Minibinder design against a Mycobacteriales carrier domain-containing protein

The starting design was a helical, 93-residue minibinder that laid its first two helices against a carrier domain-containing protein from Mycobacteriales.

Target sequence: MGSTNDAVTNIVIDELELEETIDSVDVDADLIDEYEADSLGLIQVLARLNKEIGVKIPRDQAGGLTTIRKIWDRVNTDLVASAS

Starting design: EEDDDDDELEILMDVVEEFMDKLDDPGFNIPSAVKRFVKFVKDFIPDLPEEIVEVIKKIEDVGKSGSGDAKDELKDLLKELYDLIEEEKKKKK

A model of the two together, with the target as the first chain:
């Protein structure tokens, strides 16, 4: 199901202090332009993904993860890769 | 997963370094960034040494002040924090 995606979304909402819920947030919205996030906030999200979900995304790759959907896709890809 | 402790300190150093870089950006919202950073650190590594916790408290206080001098003071505090975390990471050897 989407429980991993829900966990990722909760991390993003909480860490970036978005005034949204899982049901209201636009997962395709640019976090920087539409939600006023910055690169510092995105790196903090990646750190929590490491601790809470166990995916390690290098800091230099944070710049491409500008929507929640992109973060979902990266997390799910990394989880599949680590399961082998 | 025990190796994640080393990764956590390295990640925190990366976050601190990014924060220092952003302080030079026009329009960067320093009070908001400090607030989110302090919350992040408390949640991310809850058992940090007291010396590091004290520096984080100073960072929080500077972010609340909103003064024009906050940027310079914050750079000094973040540099001190980076150095302390680096020393803590070396102790894991």
């Amino acid at each position: 199901m989407g429980s991993t995606n829900d966990a990722v979304t909760n991390i993003v909402i909480d860490e970036l202090e978005l005034e949204e819920t899982i049901d209201s947030v636009d997962v395709d919205a640019d976090l920087i332009d539409e939600y006023e996030a910055d690169s510092l906030g995105l790196i903090q999200v990646l750190a929590r993904l490491n601790k809470e979900i166990g995916v390690k995304i290098p800091r230099d790759q944070a710049g491409g993860l500008t929507t929640i959907r992109k973060i979902w896709d990266r997390v799910n890809t990394d989880l599949v890769a680590s399961a082998s | 997963e025990e190796d994640d402790d080393d990764d956590e300190l390295e990640i925190l150093m990366d976050v601190v370094e990014e924060f220092m870089d952003k302080l030079d950006d026009p329009g960067f919202n320093i009070p908001s960034a400090v607030k989110r950073f302090v919350k992040f650190v408390k949640d991310f590594i809850p058992d940090l040494p007291e010396e590091i916790v004290e520096v984080i408290k100073k960072i929080e206080d500077v972010g609340k002040s909103g003064s024009g001098d906050a940027k310079d003071e914050l750079k000094d505090l973040l540099k001190e924090l980076y150095d302390l975390i680096e020393e803590e990471k070396k102790k894991k050897k």

Binder I11, V15, E18, F19, F40 and F44 covered a mostly helical stretch of the target from S39 to K51. Around it, acidic residues of binder helix 1 paired with target K51, K56 and R59, while binder R36 and K39 in helix 2 paired with target D38 and D14, respectively. All structures here, and all gains, losses and ties, were computed rather than measured. Substitutions always refer to the binder, and each trial was compared with the working design, the best one up to that point.

Trial 1. V15→L changed a helix 1 residue resting on target Q44, and R36→Y replaced an arginine that touched target L16 and E17 and paired with D38. The variant was a far poorer predicted binder and was dropped. L15 also reached target L40 and I43, and Y36 hydrogen-bonded to target E17, but the D38 salt bridge disappeared. Losing a positive charge beside this acidic patch may have been the cost, though neither substitution was tested alone.

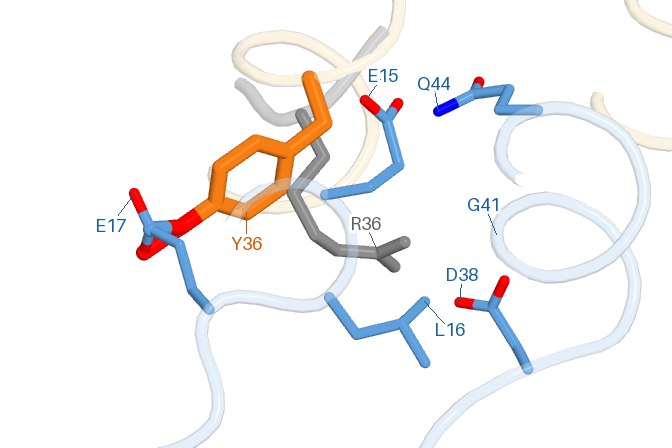
R36→Y near target L16, E17 and D38, with the old side chain in gray, the new one in orange and target residues in blue. Dashes in these pictures mark polar contacts in a single prediction; only those that persist from model to model count as bonds in the text.

Trial 2. D4→S and D24→K altered two helix 1 aspartates with no lasting hold on the target. The variant scored level with the working design and was not kept. Neither new residue made contact, and binder D21 took over a salt bridge to target R59 from binder D14.

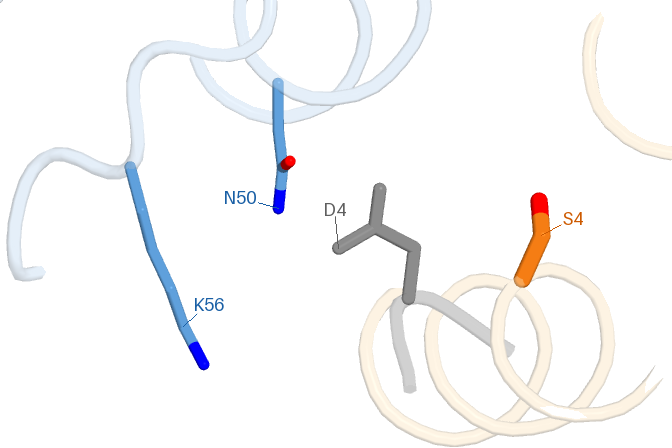
D4→S, with target N50 and K56.

Trial 3. Helix 1 received D7→E, E8→D, E18→V and K22→E. D7 and E8 had paired with target K56 and K51, E18 had hydrogen-bonded to target S39 and touched L40 and I43, and K22 had grazed target D38 and S39. The modelled interaction got stronger, and this became the working design. Both salt bridges survived, and E7 added a hydrogen bond to target N50. V18 lay against target S39, I43 and R59, while E22 hydrogen-bonded to S39 despite the nearby negative charge of D38. Removing a charge from beside the hydrophobic I43 while still satisfying S39 may have helped, but the four substitutions shared the credit.

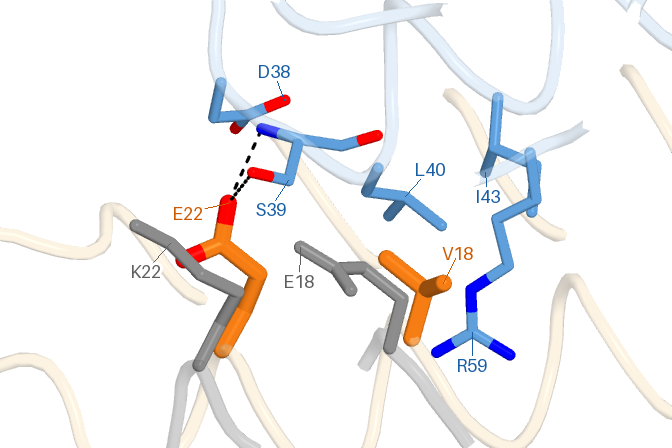
E18→V and K22→E beside target D38, S39, L40, I43 and R59.

Trial 4. A33→G, K39→R and I56→V were tried together. A33 had brushed target L40, K39 had paired with target D14, and I56 in helix 3 made no regular contact. Predicted binding held steady, and the working design stayed. R39 kept the salt bridge and added a backbone hydrogen bond, suggesting that either basic side chain could serve here.

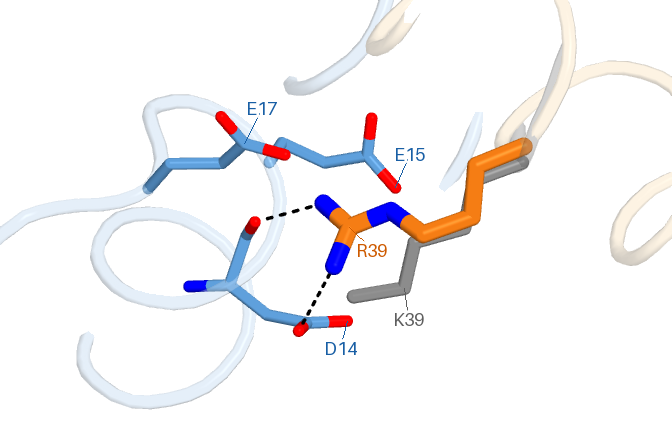
K39→R with target D14, E15 and E17.

Trial 5. The substitutions were D8→S, D21→L, A33→D and F44→L. D8 and D21 had paired with target K51 and R59, A33 sat near target L40, and F44 lay across target A47 and K51. The variant scored far below the working design and was discarded. S8 kept only a hydrogen bond to K51, L21 lost contact, and L44 lost A47 and a backbone hydrogen bond to K51. D33 also brought negative charge close to target D38, so several causes were plausible.

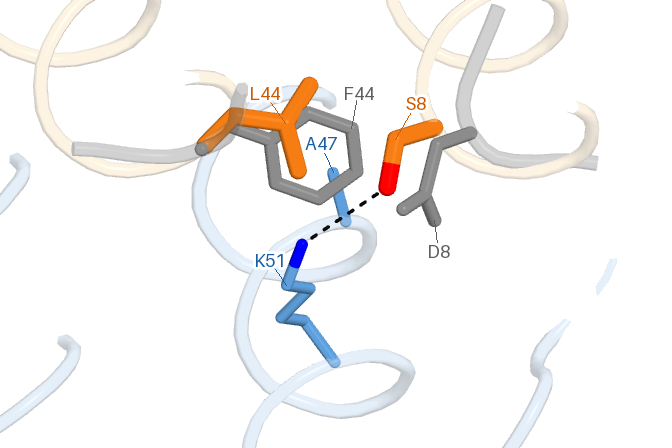
F44→L and D8→S beside target A47 and K51.

Trial 6. D21→E lengthened a partner of target R59, and I30→V shortened a helix 2 residue outside the interface. The modelled interaction was essentially unchanged, and neither was adopted. E21 formed the same salt bridge, so either acid seemed able to reach the arginine.

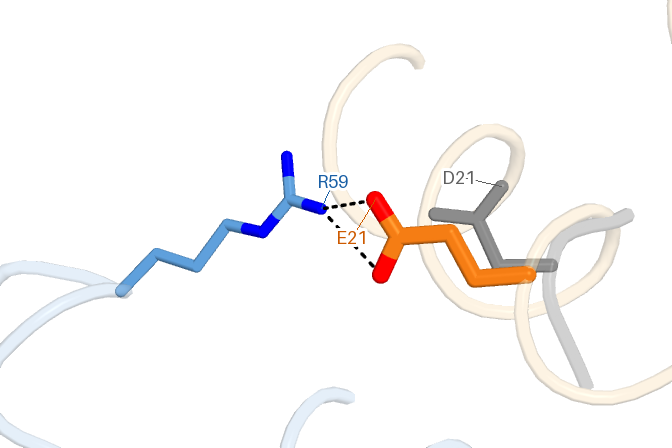
D21→E with target R59.

Trial 7. I11→D, V18→T and D21→S made or kept three helix 1 positions polar. I11 had touched target A47, V18 target S39, I43 and R59, and D21 target R59. The result was a tie in predicted binding, leaving the working design in place. D11 stayed against A47 and gained polar links to target N50 and K56, T18 retained S39 and I43, and S21 lost its salt bridge. These gains and losses may have cancelled.

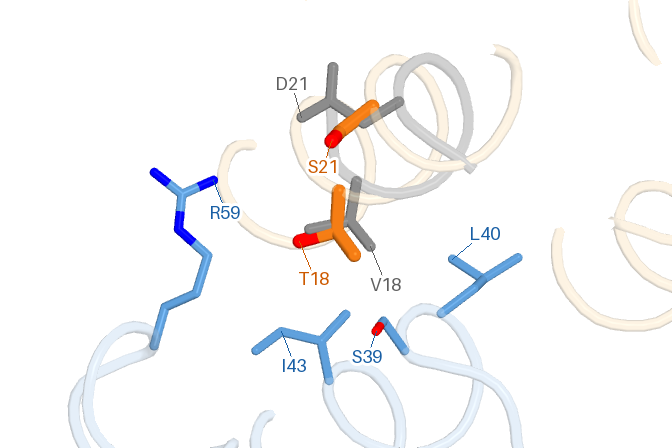
V18→T and D21→S near target S39, L40, I43 and R59.

Trial 8. E2→L, D6→I and K42→R changed residues with no stable target contact. The variant was a better predicted binder and became the working design. The new side chains also stayed clear of the target, and binder V18 lost its contact with target R59, so the contacts did not explain the gain.

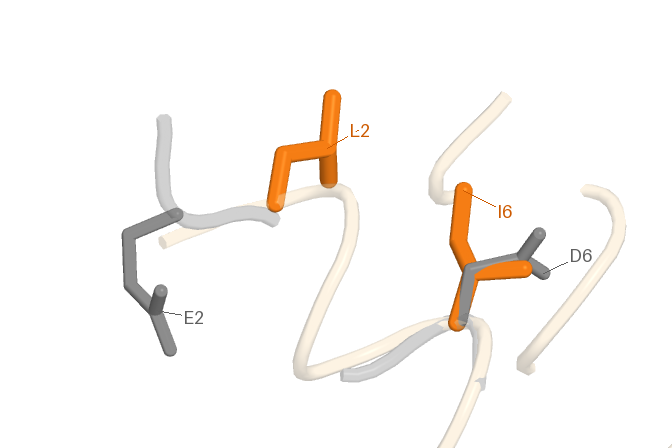
E2→L and D6→I, with the old binder laid onto the new pose and no target residue close enough to draw.

Trial 9. V18→M enlarged the residue over target S39 and I43, and F44→Y added a hydroxyl to the ring over target A47 and K51. The modelled interaction got weaker, and both were left behind. M18 kept the same partners. Y44 hydrogen-bonded to target R48 and E52 but left A47, as did binder I11. The new polar bonds may not have repaid the lost nonpolar packing, although M18 could also have contributed.

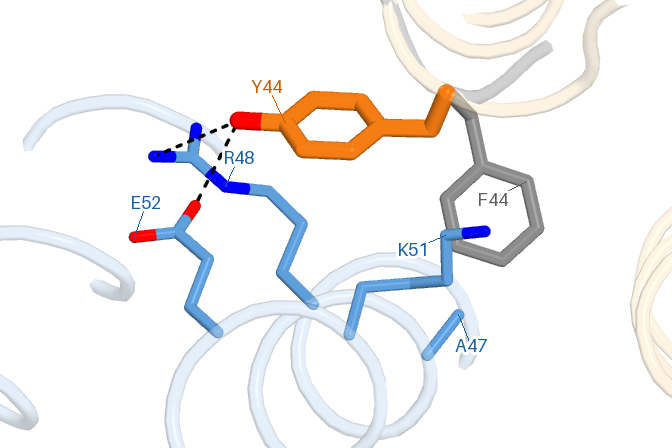
F44→Y among target A47, R48, K51 and E52.

Trial 10. D5→E changed a residue away from the interface, and D14→E lengthened one paired with target R59. The variant scored about the same and was set aside. E14 only grazed R59, suggesting that this particular salt bridge was dispensable.

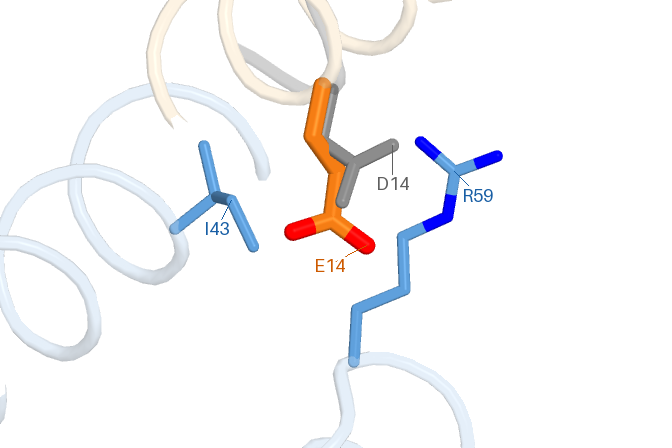
D14→E near target I43 and R59.

Trial 11. K35→L and D43→N each removed a charge from helix 2, where K35 had skimmed target E17 and D43 had no regular partner. Expected binding neither rose nor fell appreciably, and the working design remained. Neither replacement engaged the target, consistent with peripheral positions.

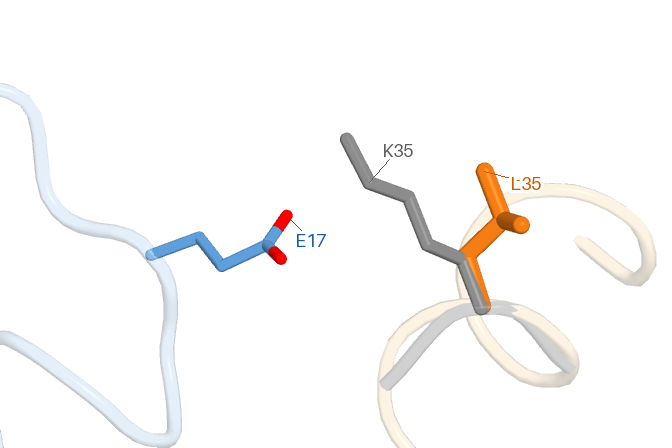
K35→L with target E17.

Trial 12. E7→F, I11→V, V15→I and E22→Y ran along helix 1. E7 had bonded to target N50 and K56, I11 had touched A47 and N50, V15 had met I43 and Q44, and E22 had hydrogen-bonded to S39. The variant was expected to be a much weaker binder and was not retained. Y22 preserved the S39 bonds and I15 added target L40, but V11 lost N50, and F7 merely leaned on N50 and K56. Giving up those polar links was one possible cause.

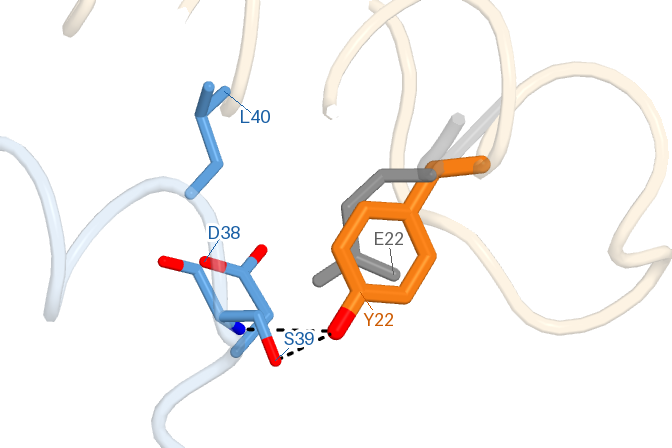
E22→Y beside target D38, S39 and L40.

Trial 13. This trial combined I11→M, D14→T, F28→A and R36→Y. I11 had touched target A47 and N50, D14 had paired with target R59, and both the loop residue F28 and R36 had engaged target D38. Predicted binding fell sharply, so none was kept. M11 lost N50, and T14 touched target I43 and R59 without a salt bridge. Neither A28 nor Y36 held D38, and binder E22 let go of target S39. As in trial 1, releasing the D38 region probably contributed.

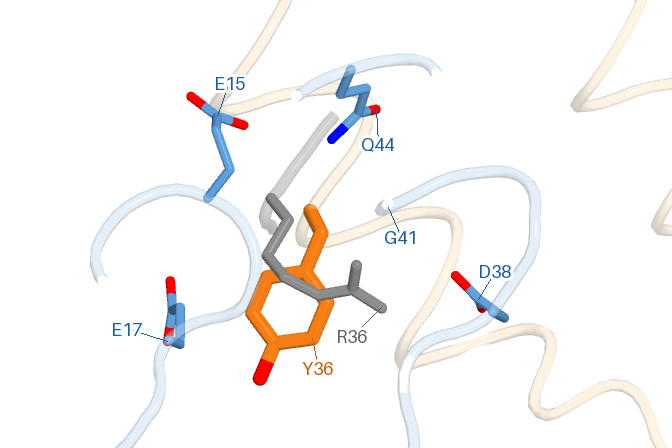
R36→Y with target E15, E17, D38, G41 and Q44.

Trial 14. F19→W, A33→E and F37→S changed residues around target L40, while R36→E reversed the charge paired with target D38. The variant scored far below the working design and was dropped. W19 and S37 scarcely reached L40, E33 approached target D38, and E36 approached target E17. Charge repulsion and poorer cover of the leucine were both likely penalties.

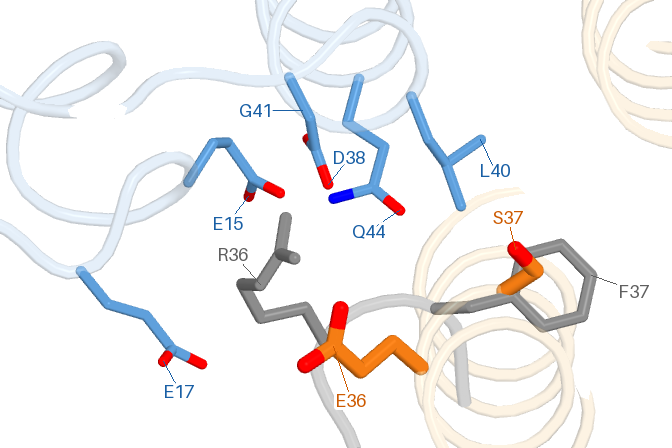
R36→E and F37→S near target E17, D38, L40 and Q44.

Trial 15. E7→D shortened the partner of target N50 and K56, D14→S removed an acid paired with target R59, and F40→Q replaced a ring lying on target Q44, A47 and R48. The modelled interaction became much weaker, and the working design stayed. D7 kept only K56, and S14 just brushed target I43. Q40 hydrogen-bonded to Q44 but lost A47 and R48. The missing aromatic surface was a plausible cause, though it was not isolated.

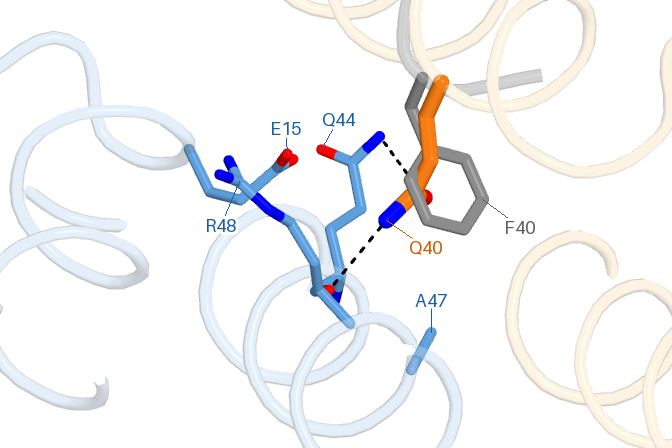
F40→Q with target E15, Q44, A47 and R48.

Trial 16. E1→S changed the N-terminal residue, which had no target partner, and A33→G trimmed a side chain at the edge of target L40. The variant scored above the working design and replaced it. Neither position gained contacts, but binder F28 now reached L40 and binder D14 lay against target R59. Glycine may have made room, yet it brought no gain in the combination of trial 4, so the cause remained uncertain.

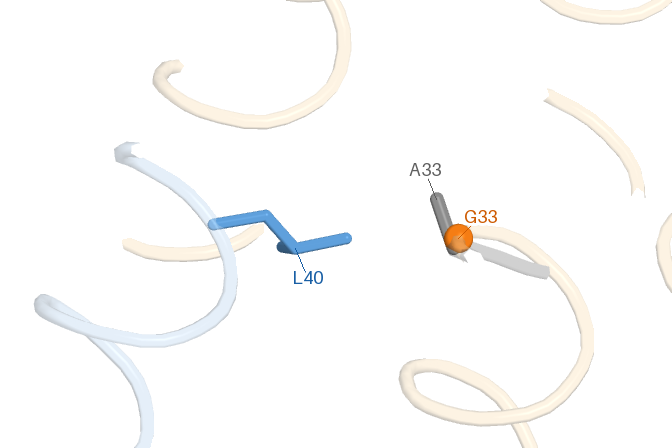
A33→G beside target L40.

Trial 17. The substitutions were I11→Y, E17→W, F37→S and F44→Q. I11 had touched target A47 and N50, binder E17 had paired with target R59, F37 had covered target L40, and F44 had spanned target A47 and K51. This was a much poorer predicted binder and was discarded. Y11 and S37 hydrogen-bonded to target N50 and Q44, respectively, but W17 gave up the salt bridge, S37 left L40 and Q44 of the binder left target A47. Again, new hydrogen bonds apparently failed to offset what was lost.

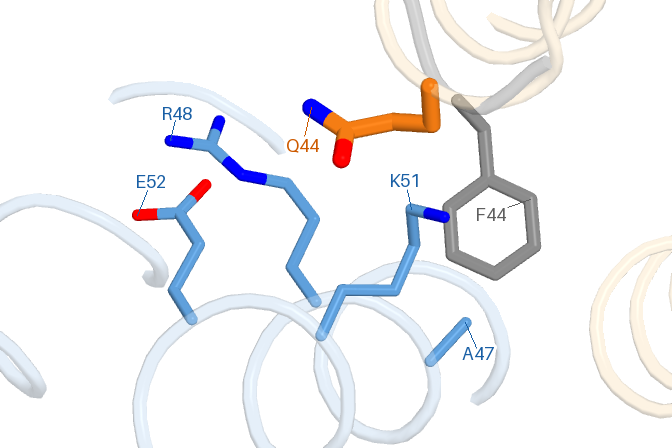
F44→Q among target A47, R48, K51 and E52.

Trial 18. E7→D shortened the residue bonded to target N50 and K56, and V15→I enlarged the one against target I43 and Q44. The modelled interaction stayed about as strong, and neither was carried forward. D7 kept K56 but lost N50, while I15 retained both partners. Their tolerance here suggested that other substitutions drove the losses in trials 12 and 15.

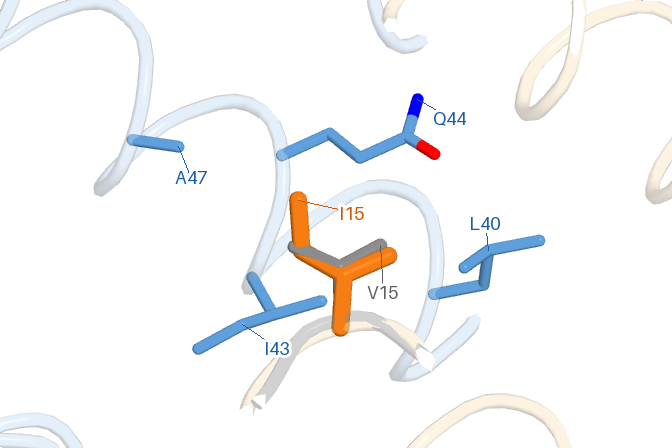
V15→I with target L40, I43, Q44 and A47.

The best design came from trial 16 and carried the substitutions of trials 3, 8 and 16. It was a far better predicted binder than the start, with a confidently modelled interface.

Final design: SLDDDIEDLEILMDVVEVFMDELDDPGFNIPSGVKRFVKFVRDFIPDLPEEIVEVIKKIEDVGKSGSGDAKDELKDLLKELYDLIEEEKKKKK

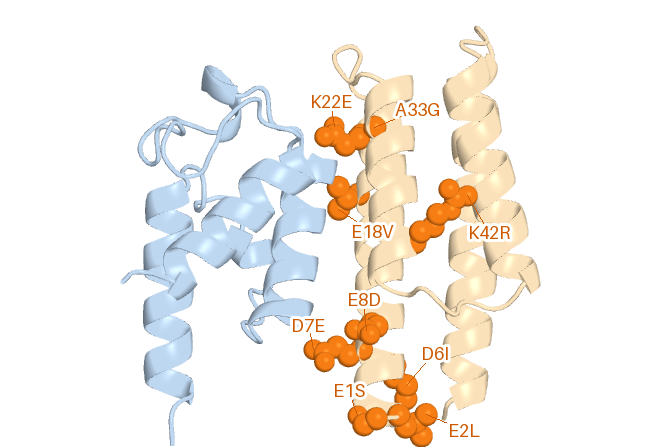
The final complex, with the target in pale blue, the binder in pale orange and side chains that differ from the start as orange spheres.

The predictions favored a nonpolar center with matched charges around it, although every trial changed several residues at once. Binder F19, F28 and F37 covered target L40, and F40 and F44 covered target A47. Every variant that replaced one of these phenylalanines scored lower. Compact, branched side chains suited binder positions 15 and 18, beside target I43, while position 11 accepted isoleucine or aspartate.

At the rim, the predictions favored acids at binder 7, 8 and 17, facing target K56, K51 and R59, and a hydrogen-bonding residue at 22 for target S39. On the acidic side they favored arginine at binder 36 for target D38, lysine or arginine at 39 for target D14, and a small, uncharged residue at 33. The things to avoid were acids at binder 33 or 36, losing the charge at 36, and trading the central phenylalanines for extra hydrogen bonds.